An arginine on a loop marks one side of this binding site, with a patch of aromatic residues beside it. The target is a YdhG-like domain-containing protein from Actinomycetes, possibly a single domain of it.

Target sequence: MGKFAPVEEYVAGLATGPFRDIVEKLIPLIDAALPDANSAVYHQAPTWSAGEAPGKGPVCYVRAYSKYVTFGFWRGQELDDPSGRLQPGARIMGQAKLASVDEIDEKLFADWLKQAGELEAAELAKA

The starting design is an 83-residue minibinder: MKLKRKYIIKAPKQGLKIEIEEYEDENGKIFYIVKITQTTENGSSSVTIRLADSQIDEFVFKLLISIDDDDIEVTFIDYEKLQ

Co-folded model of the target and the binder:
């Protein structure tokens, strides 16, 4: 086993309830949108990375908190987001906060994921 | 040294403030000064760390991911646009 736990281990540690339901729905959506990305628990959050190791070219992450689930993007402020649902985070990051599975917009989220994946692939090519 | 941008993240339930200043040195290289201040009922303490451009995003991610605060506020100041 590598240095980073698999995403399934993170899910197994979540309490039964709406936030676990959100994370369980997001994972296959992200996997489908980023089929070549690796996924692992990176600094205590499920993270999808475009590079050869977790955290290399990181695209997005998911984290459950006490009052919401964060669906975050490392280059979230660089995404074209006509919905306005991405909130600015630190530096160029951005995220959406989800309280129920009804707030998951699969088409919108797939578009965010496609853009974010392309941005990170471009950044890795510069290295 | 030229201060280009500043990001202020407040997590009031944690008593936490994170200030990230983006600088450019005389050679055009980007670096960051990060100041973390925590205020509790027992007082206030802070630490200041200088980070290279290659280090900033992982450090900030590790710090922010640990904060469980539903009232986080982010302030952005772009000094290059204040002309």
């Amino acid at each position: 086993m590598g240095k980073f736990a698999p995403v399934e281990e993170y899910v197994a540690g979540l309490a039964t309830g709406p936030f676990r339901d959100i994370v369980e729905k997001l994972i296959p959506l992200i996997d489908a949108a980023l089929p070549d990305a690796n996924s692992a628990v990176y600094h205590q959050a499920p993270t999808w990375s475009a590079g050869e190791a977790p955290g290399k070219g990181p695209v997005c992450y998911v984290r459950a908190y006490s009052k919401y689930v964060t669906f975050g993007f490392w280059r979230g402020q660089e995404l074209d987001d006509p919905s306005g649902r991405l909130q600015p985070g630190a530096r160029i990051m951005g995220q959406a906060k989800l309280a129920s599975v009804d707030e998951i917009d699969e088409k919108l989220f797939a578009d965010w994921l496609k853009q974010a994946g392309e941005l990170e692939a471009a950044e890795l090519a510069k290295a | 040294m030229k201060l280009k941008r500043k990001y202020i993240i407040k997590a009031p339930k944690q008593g936490l403030k994170i200030e990230i200043e983006e600088y450019e040195d005389e050679n055009g290289k980007i670096f960051y000064i990060v100041k973390i201040t925590q205020t509790t009922e027992n007082g206030s303490s802070s630490v200041t760390i200088r980070l290279a451009d290659s280090q900033i995003d992982e450090f900030v991610f590790k710090l922010l991911i640990s904060i469980d605060d539903d009232d986080i506020e982010v302030t952005f100041i772009d000094y290059e646009k204040l002309q």

All structures and changes in binding described here are computed, and none is confirmed by measurement. Each trial makes replacements in the template, the best binder design so far.

## Trial 1: Ile65Val

The binder's helix residue Ile65 rests on target Ala45, Tyr61 and Arg63. Would Ile65Val make a stronger or weaker binder?

Weaker, by prediction. Valine reaches target His43 and Tyr61 but no longer packs against Ala45 or Arg63, and a backbone hydrogen bond to target Tyr65 disappears. Its shape may seat the helix less well.

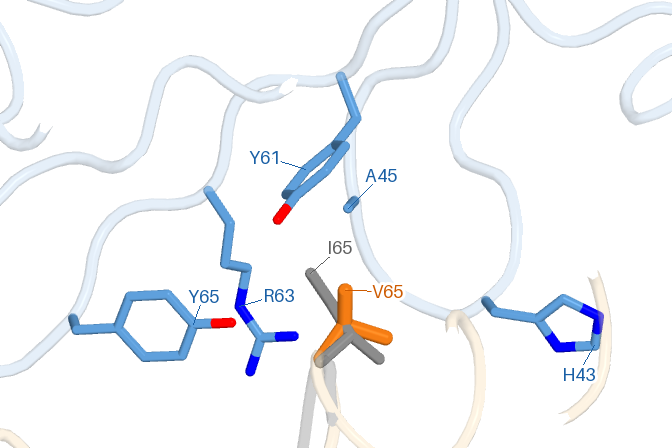
Ile65Val beside target His43, Ala45, Tyr61, Arg63 and Tyr65, with the old side chain gray, the new one orange and target residues blue. Here and below, any dashes link polar atoms that lie close in one sampled model; the discussion ignores those that don't recur across predictions.

## Trial 2: Asp70Pro

In a binder loop, Asp70 touches target Tyr68 and forms a salt bridge with target Lys67. Is the Asp70Pro variant a stronger binder?

Yes, it is predicted to be stronger, and it becomes the template. Proline still touches Lys67, while binder Lys13 no longer sits near that like charge. Less repulsion and a stiffer loop may outweigh the lost bridge.

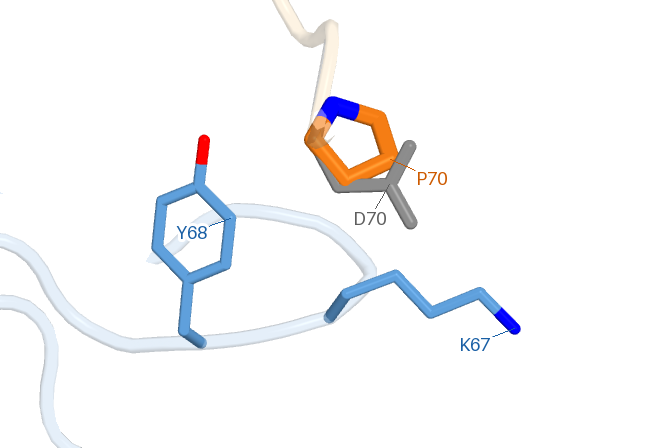
Asp70Pro beside target Lys67 and Tyr68.

## Trial 3: Val74Glu

Val74, on the binder's fifth strand, lies against target Gly89. Would you expect Val74Glu to help the binder engage?

Yes, it is expected to help, and it is carried forward. Glutamate forms a salt bridge with target Lys97, and binder Arg5 gains hydrogen bonds to target Gln77 and the Arg91 backbone. These polar links probably account for the gain.

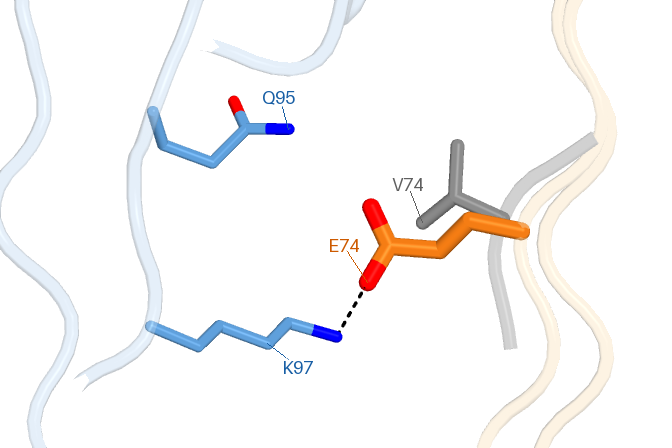
Val74Glu near target Gln95 and Lys97, with the old binder laid onto the new pose.

## Trial 4: Tyr7Ile

Tyr7, on the binder's first strand, now covers target Gly89 and Ala90. Would Tyr7Ile strengthen or weaken binding?

Predicted binding is much weaker. Isoleucine touches the same residues, but binder Asp68 loses its packing against target Tyr65 and Ser66. A side chain that branches next to the backbone may fit awkwardly here and shift the binder.

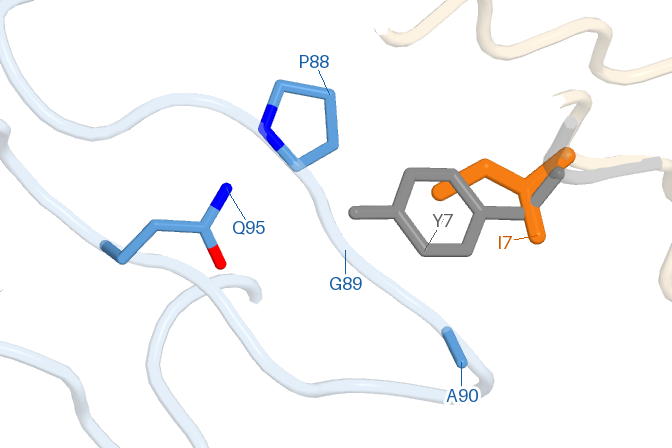
Tyr7Ile beside target Pro88, Gly89, Ala90 and Gln95.

## Trial 5: Asp53Tyr

Asp53, in the binder's helix, only grazes target Arg91. Does the Asp53Tyr variant bind more strongly?

No, it is modelled as far weaker. Tyrosine lies against Arg91 and hydrogen-bonds to it, but the binder loses its Glu58 hydrogen bond to target His43. Removing a negative charge near the arginine, or accommodating the ring, may cost more than the new contacts return.

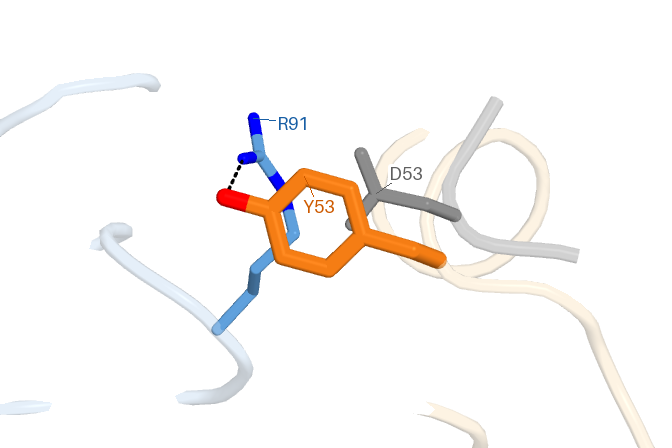
Asp53Tyr beside target Arg91.

## Trial 6: Phe61Ile and Phe76Met

Binder Phe61 nestles among target Tyr42, His43, Tyr61 and Trp74, while binder Phe76 meets target Pro88. Should Phe61Ile with Phe76Met help engagement?

No, the pair is predicted to hinder it greatly. Isoleucine reaches only target Trp74 and Met93, and methionine touches target Pro88 and Gly89. Lost aromatic packing is a plausible cause, though neither replacement is tested alone.

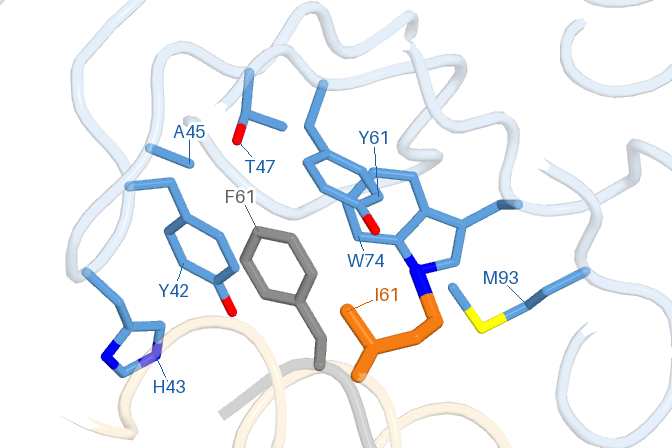
Phe61Ile among target Tyr42, His43, Tyr61, Trp74 and Met93.

## Trial 7: Tyr7His and Pro70Asp

Binder Tyr7 covers target Gly89 and Ala90, and binder Pro70 touches target Lys67. Would Tyr7His with Pro70Asp give a stronger or weaker binder?

A far weaker one, as computed. Histidine keeps only Gly89, and aspartate makes a backbone hydrogen bond to target Ser66. Undoing the earlier proline gain probably contributes, and reduced cover of Ala90 may too, but their shares are unknown.

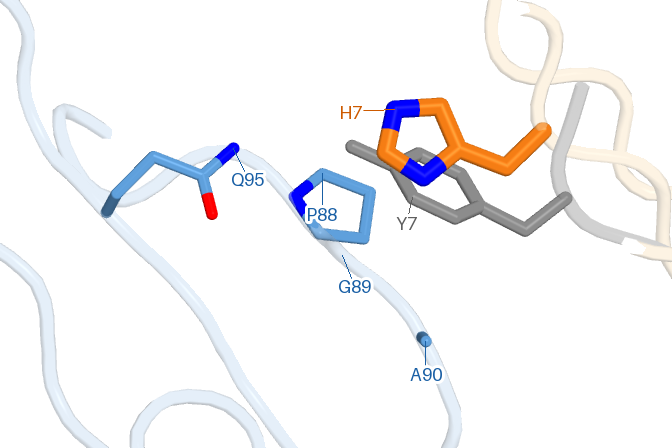
Tyr7His beside target Pro88, Gly89, Ala90 and Gln95.

## Trial 8: Val60Arg

The binder's helix sets Val60 against target Ala90. Is Val60Arg a stronger binder?

No, it is predicted to be far weaker, and it cannot be placed reliably on the target. A long, charged side chain probably finds too little room where the compact valine sits.

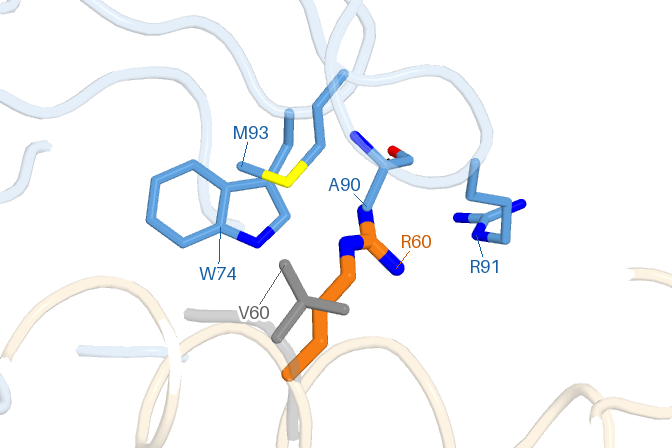
Val60Arg with target Trp74, Ala90, Arg91 and Met93.

## Trial 9: Asp68Thr

The binder's loop residue Asp68 lies against target Tyr65 and Ser66, hydrogen-bonding to the serine's side chain and backbone. Would you expect Asp68Thr to help?

No, it is expected to hinder binding severely. Threonine holds no steady contact with the target, although its neighbours pick up backbone hydrogen bonds. It seems unable to replace the carboxylate's hold on Ser66.

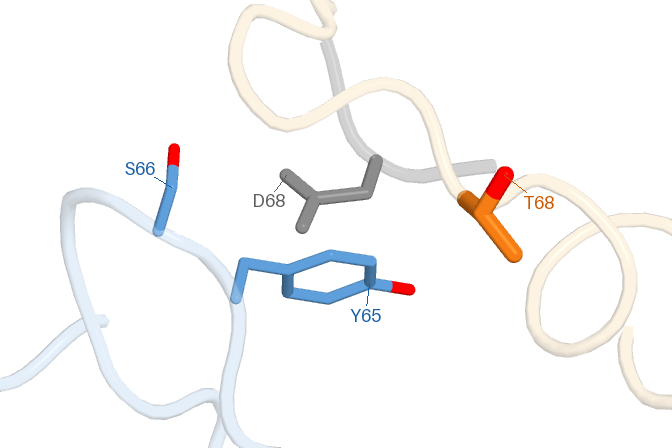
Asp68Thr beside target Tyr65 and Ser66.

## Trial 10: Ile65Gly

Binder Ile65 still rests on target Ala45, Tyr61 and Arg63. Would Ile65Gly leave binding stronger or weaker?

Neither: predicted binding is comparable, and the template stays. Glycine hardly reaches the target, but binder Phe61 gains contact with target Ala45 and a backbone hydrogen bond to Arg63, which may compensate. Since valine fares worse than glycine, size alone cannot explain this position.

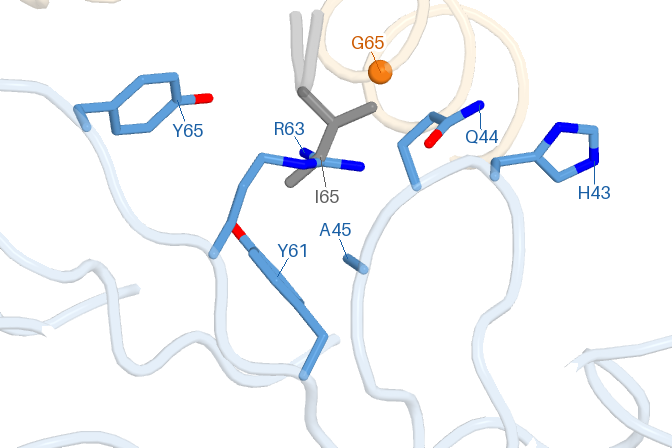
Ile65Gly near target His43, Gln44, Ala45, Tyr61, Arg63 and Tyr65.

## Trial 11: Lys62Tyr

Lys62, in the binder's helix, leans on target His43. Is the Lys62Tyr variant a stronger binder?

No, it is computed to be weaker. Tyrosine keeps that contact and adds a hydrogen bond to His43, but binder Glu58 loses its own, and contacts with target Tyr65 fall away. The ring may gain locally while disturbing the wider fit.

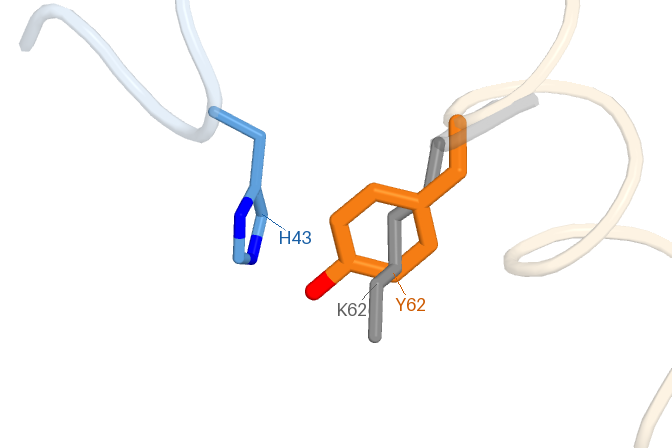
Lys62Tyr beside target His43.

## Trial 12: Tyr7Thr

Binder Tyr7 spans target Gly89 and Ala90. Would Tyr7Thr help the binder engage?

No, a large loss is predicted. Threonine only brushes that stretch, and binder Arg5 loses its hydrogen bonds to target Gln77 and Arg91. Threonine is short and, like isoleucine, branches next to the backbone, so both reach and shape may be at fault.

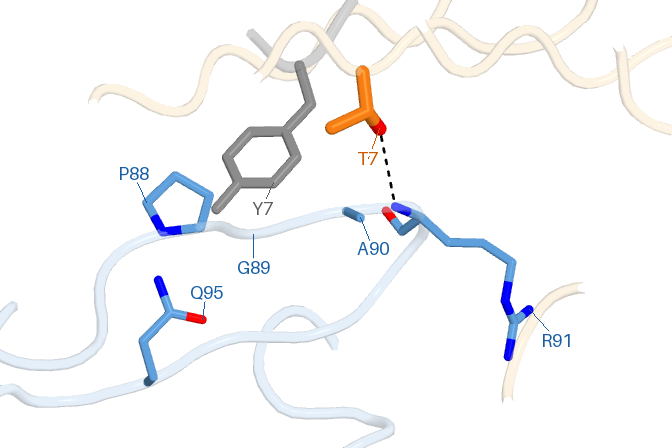
Tyr7Thr near target Pro88, Gly89, Ala90, Arg91 and Gln95.

## Trial 13: Ile67Leu

Ile67, in a binder loop, makes only glancing contact with target Tyr65. Would you call Ile67Leu a stronger or weaker binder?

Weaker, according to the prediction. Leucine just skims target Arg63, while neighbouring binder Asp68 loses its packing against target Tyr65 and its hydrogen bond to the Ser66 backbone. This position may matter by shaping the loop.

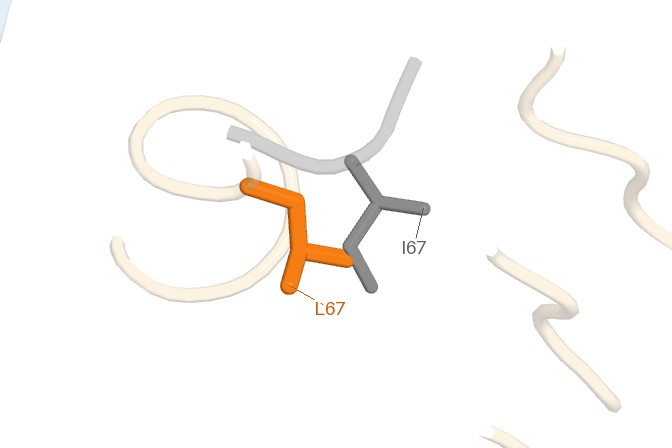
Ile67Leu, with no target residue close enough to be drawn.

## Trial 14: Glu58Asp

From the binder's helix, Glu58 hydrogen-bonds to target Tyr42 and His43. Does the Glu58Asp variant bind more strongly?

Yes, modelled binding is stronger, and this becomes the template. Aspartate keeps only the bond to Tyr42, and binder Phe61 also stops touching His43. The shorter acid may have less flexibility to lose on binding, but the contacts alone do not explain the gain.

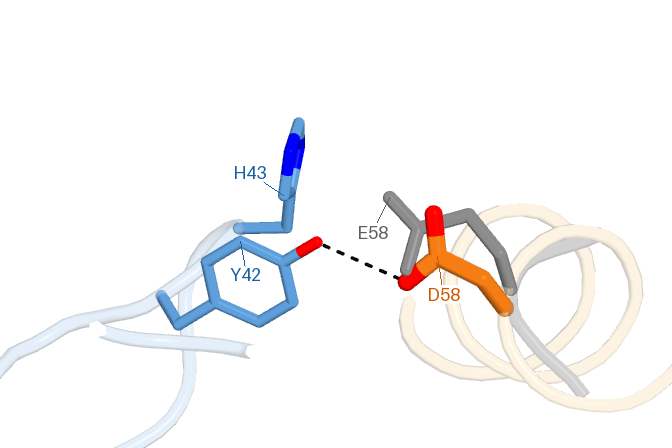
Glu58Asp beside target Tyr42 and His43.

## Trial 15: Asp68Trp

Binder Asp68 sits against target Tyr65 and hydrogen-bonds to target Ser66. Should Asp68Trp improve engagement?

No, it is predicted to hinder it badly, and no dependable bound arrangement emerges. Tryptophan cannot accept hydrogen bonds as a carboxylate does, and its bulk probably crowds the target loop.

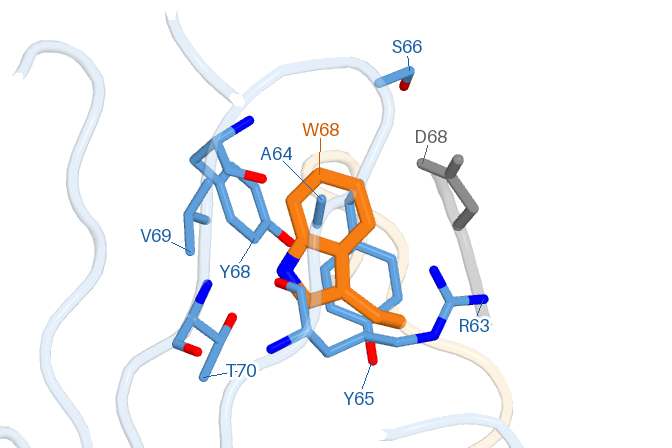
Asp68Trp laid onto the earlier design's pose, near target Arg63, Tyr65, Ser66 and Tyr68.

## Trial 16: Phe61Glu

Binder Phe61 now fits among target Tyr42, Tyr61 and Trp74. Would Phe61Glu make the binder stronger or weaker?

Far weaker, by prediction, with no trustworthy placement on the target. Glutamate probably sacrifices aromatic packing while pushing a charge into a largely nonpolar patch.

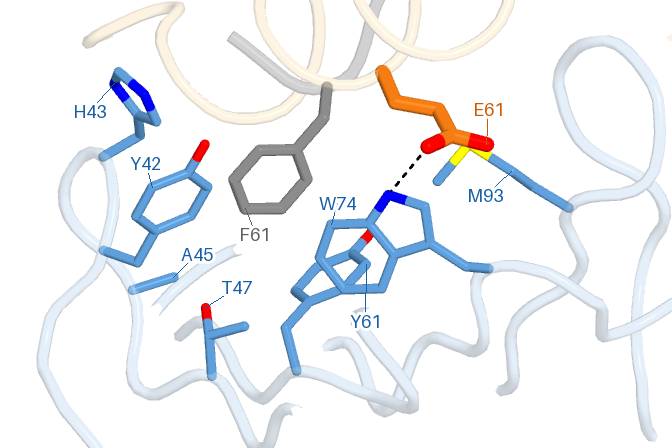
Phe61Glu with target Tyr42, His43, Tyr61, Trp74 and Met93.

## Trial 17: Arg5Lys and Asp68Glu

Binder Arg5 hydrogen-bonds to target Gln77 and the Arg91 backbone, while binder Asp68 holds target Tyr65 and Ser66. Is the variant with Arg5Lys and Asp68Glu stronger?

No, its computed binding is far weaker. Lysine scarcely reaches arginine's partners, and glutamate trades the Tyr65 and Ser66 contacts for a salt bridge with target Arg63. A cost from leaving Ser66 would fit the other Asp68 replacements, but this trial cannot separate the two changes.

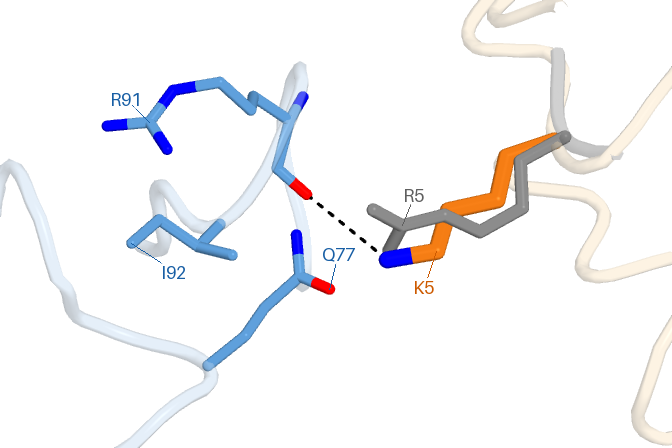
Arg5Lys near target Gln77, Arg91 and Ile92.

## Trial 18: Arg5Lys and Tyr7Leu

On the binder's first strand, Arg5 bonds to target Gln77 and Arg91, and Tyr7 covers target Gly89 and Ala90. Would you expect Arg5Lys with Tyr7Leu to help?

Yes, the pair is predicted to help, and both are kept. Lysine makes only faint contact, while leucine still covers Gly89 and Ala90. Leucine branches farther from the backbone than isoleucine or threonine and may fit more easily, but neither replacement can be credited alone.

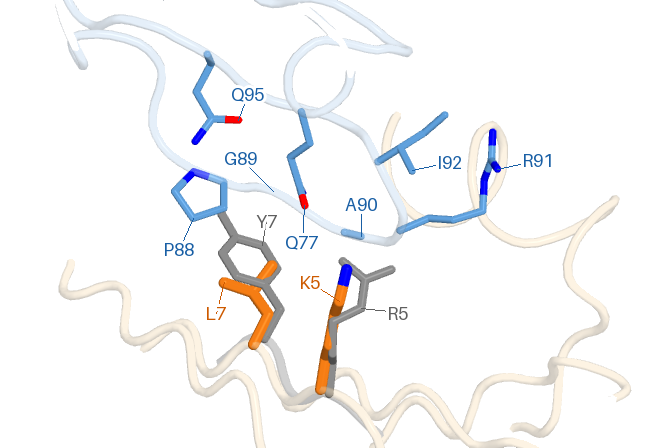
Tyr7Leu and Arg5Lys near target Gln77, Gly89, Ala90 and Arg91.

## What the target wants

The best design overall carries Arg5Lys, Tyr7Leu, Glu58Asp, Asp70Pro and Val74Glu. It is predicted to bind far better than the start, and its interface is modelled with confidence.

Its sequence is: MKLKKKLIIKAPKQGLKIEIEEYEDENGKIFYIVKITQTTENGSSSVTIRLADSQIDDFVFKLLISIDDPDIEETFIDYEKLQ

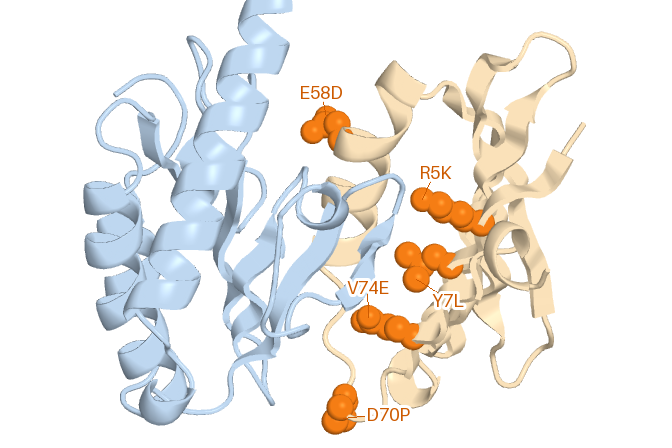
The whole final complex, with the target pale blue, the binder pale orange and side chains that differ from the start as orange spheres.

The predictions favor a binder helix that sets an aromatic Phe61 among target Tyr42, Tyr61 and Trp74, and a compact, nonpolar Val60 against target Ala90. Binder acids surround this core: Asp57 pairs with target Arg91, Asp58 with target Tyr42, Glu74 with target Lys97, and Asp68 with target Ser66. Every variant lacking Asp68 fares far worse.

Elsewhere on the binder, they favor proline at 70, aspartate at 53, lysine at 62 and isoleucine at 67. Position 65 accepts isoleucine or glycine better than valine. Position 7 does best covering target Gly89 and Ala90 with tyrosine, or with leucine alongside binder Lys5.

They argue against charges at binder positions 60 and 61, branching next to the backbone at 7, and tyrosine at 53 or 62. An added contact can come with weaker predicted binding, so each replacement is best judged across the whole interface.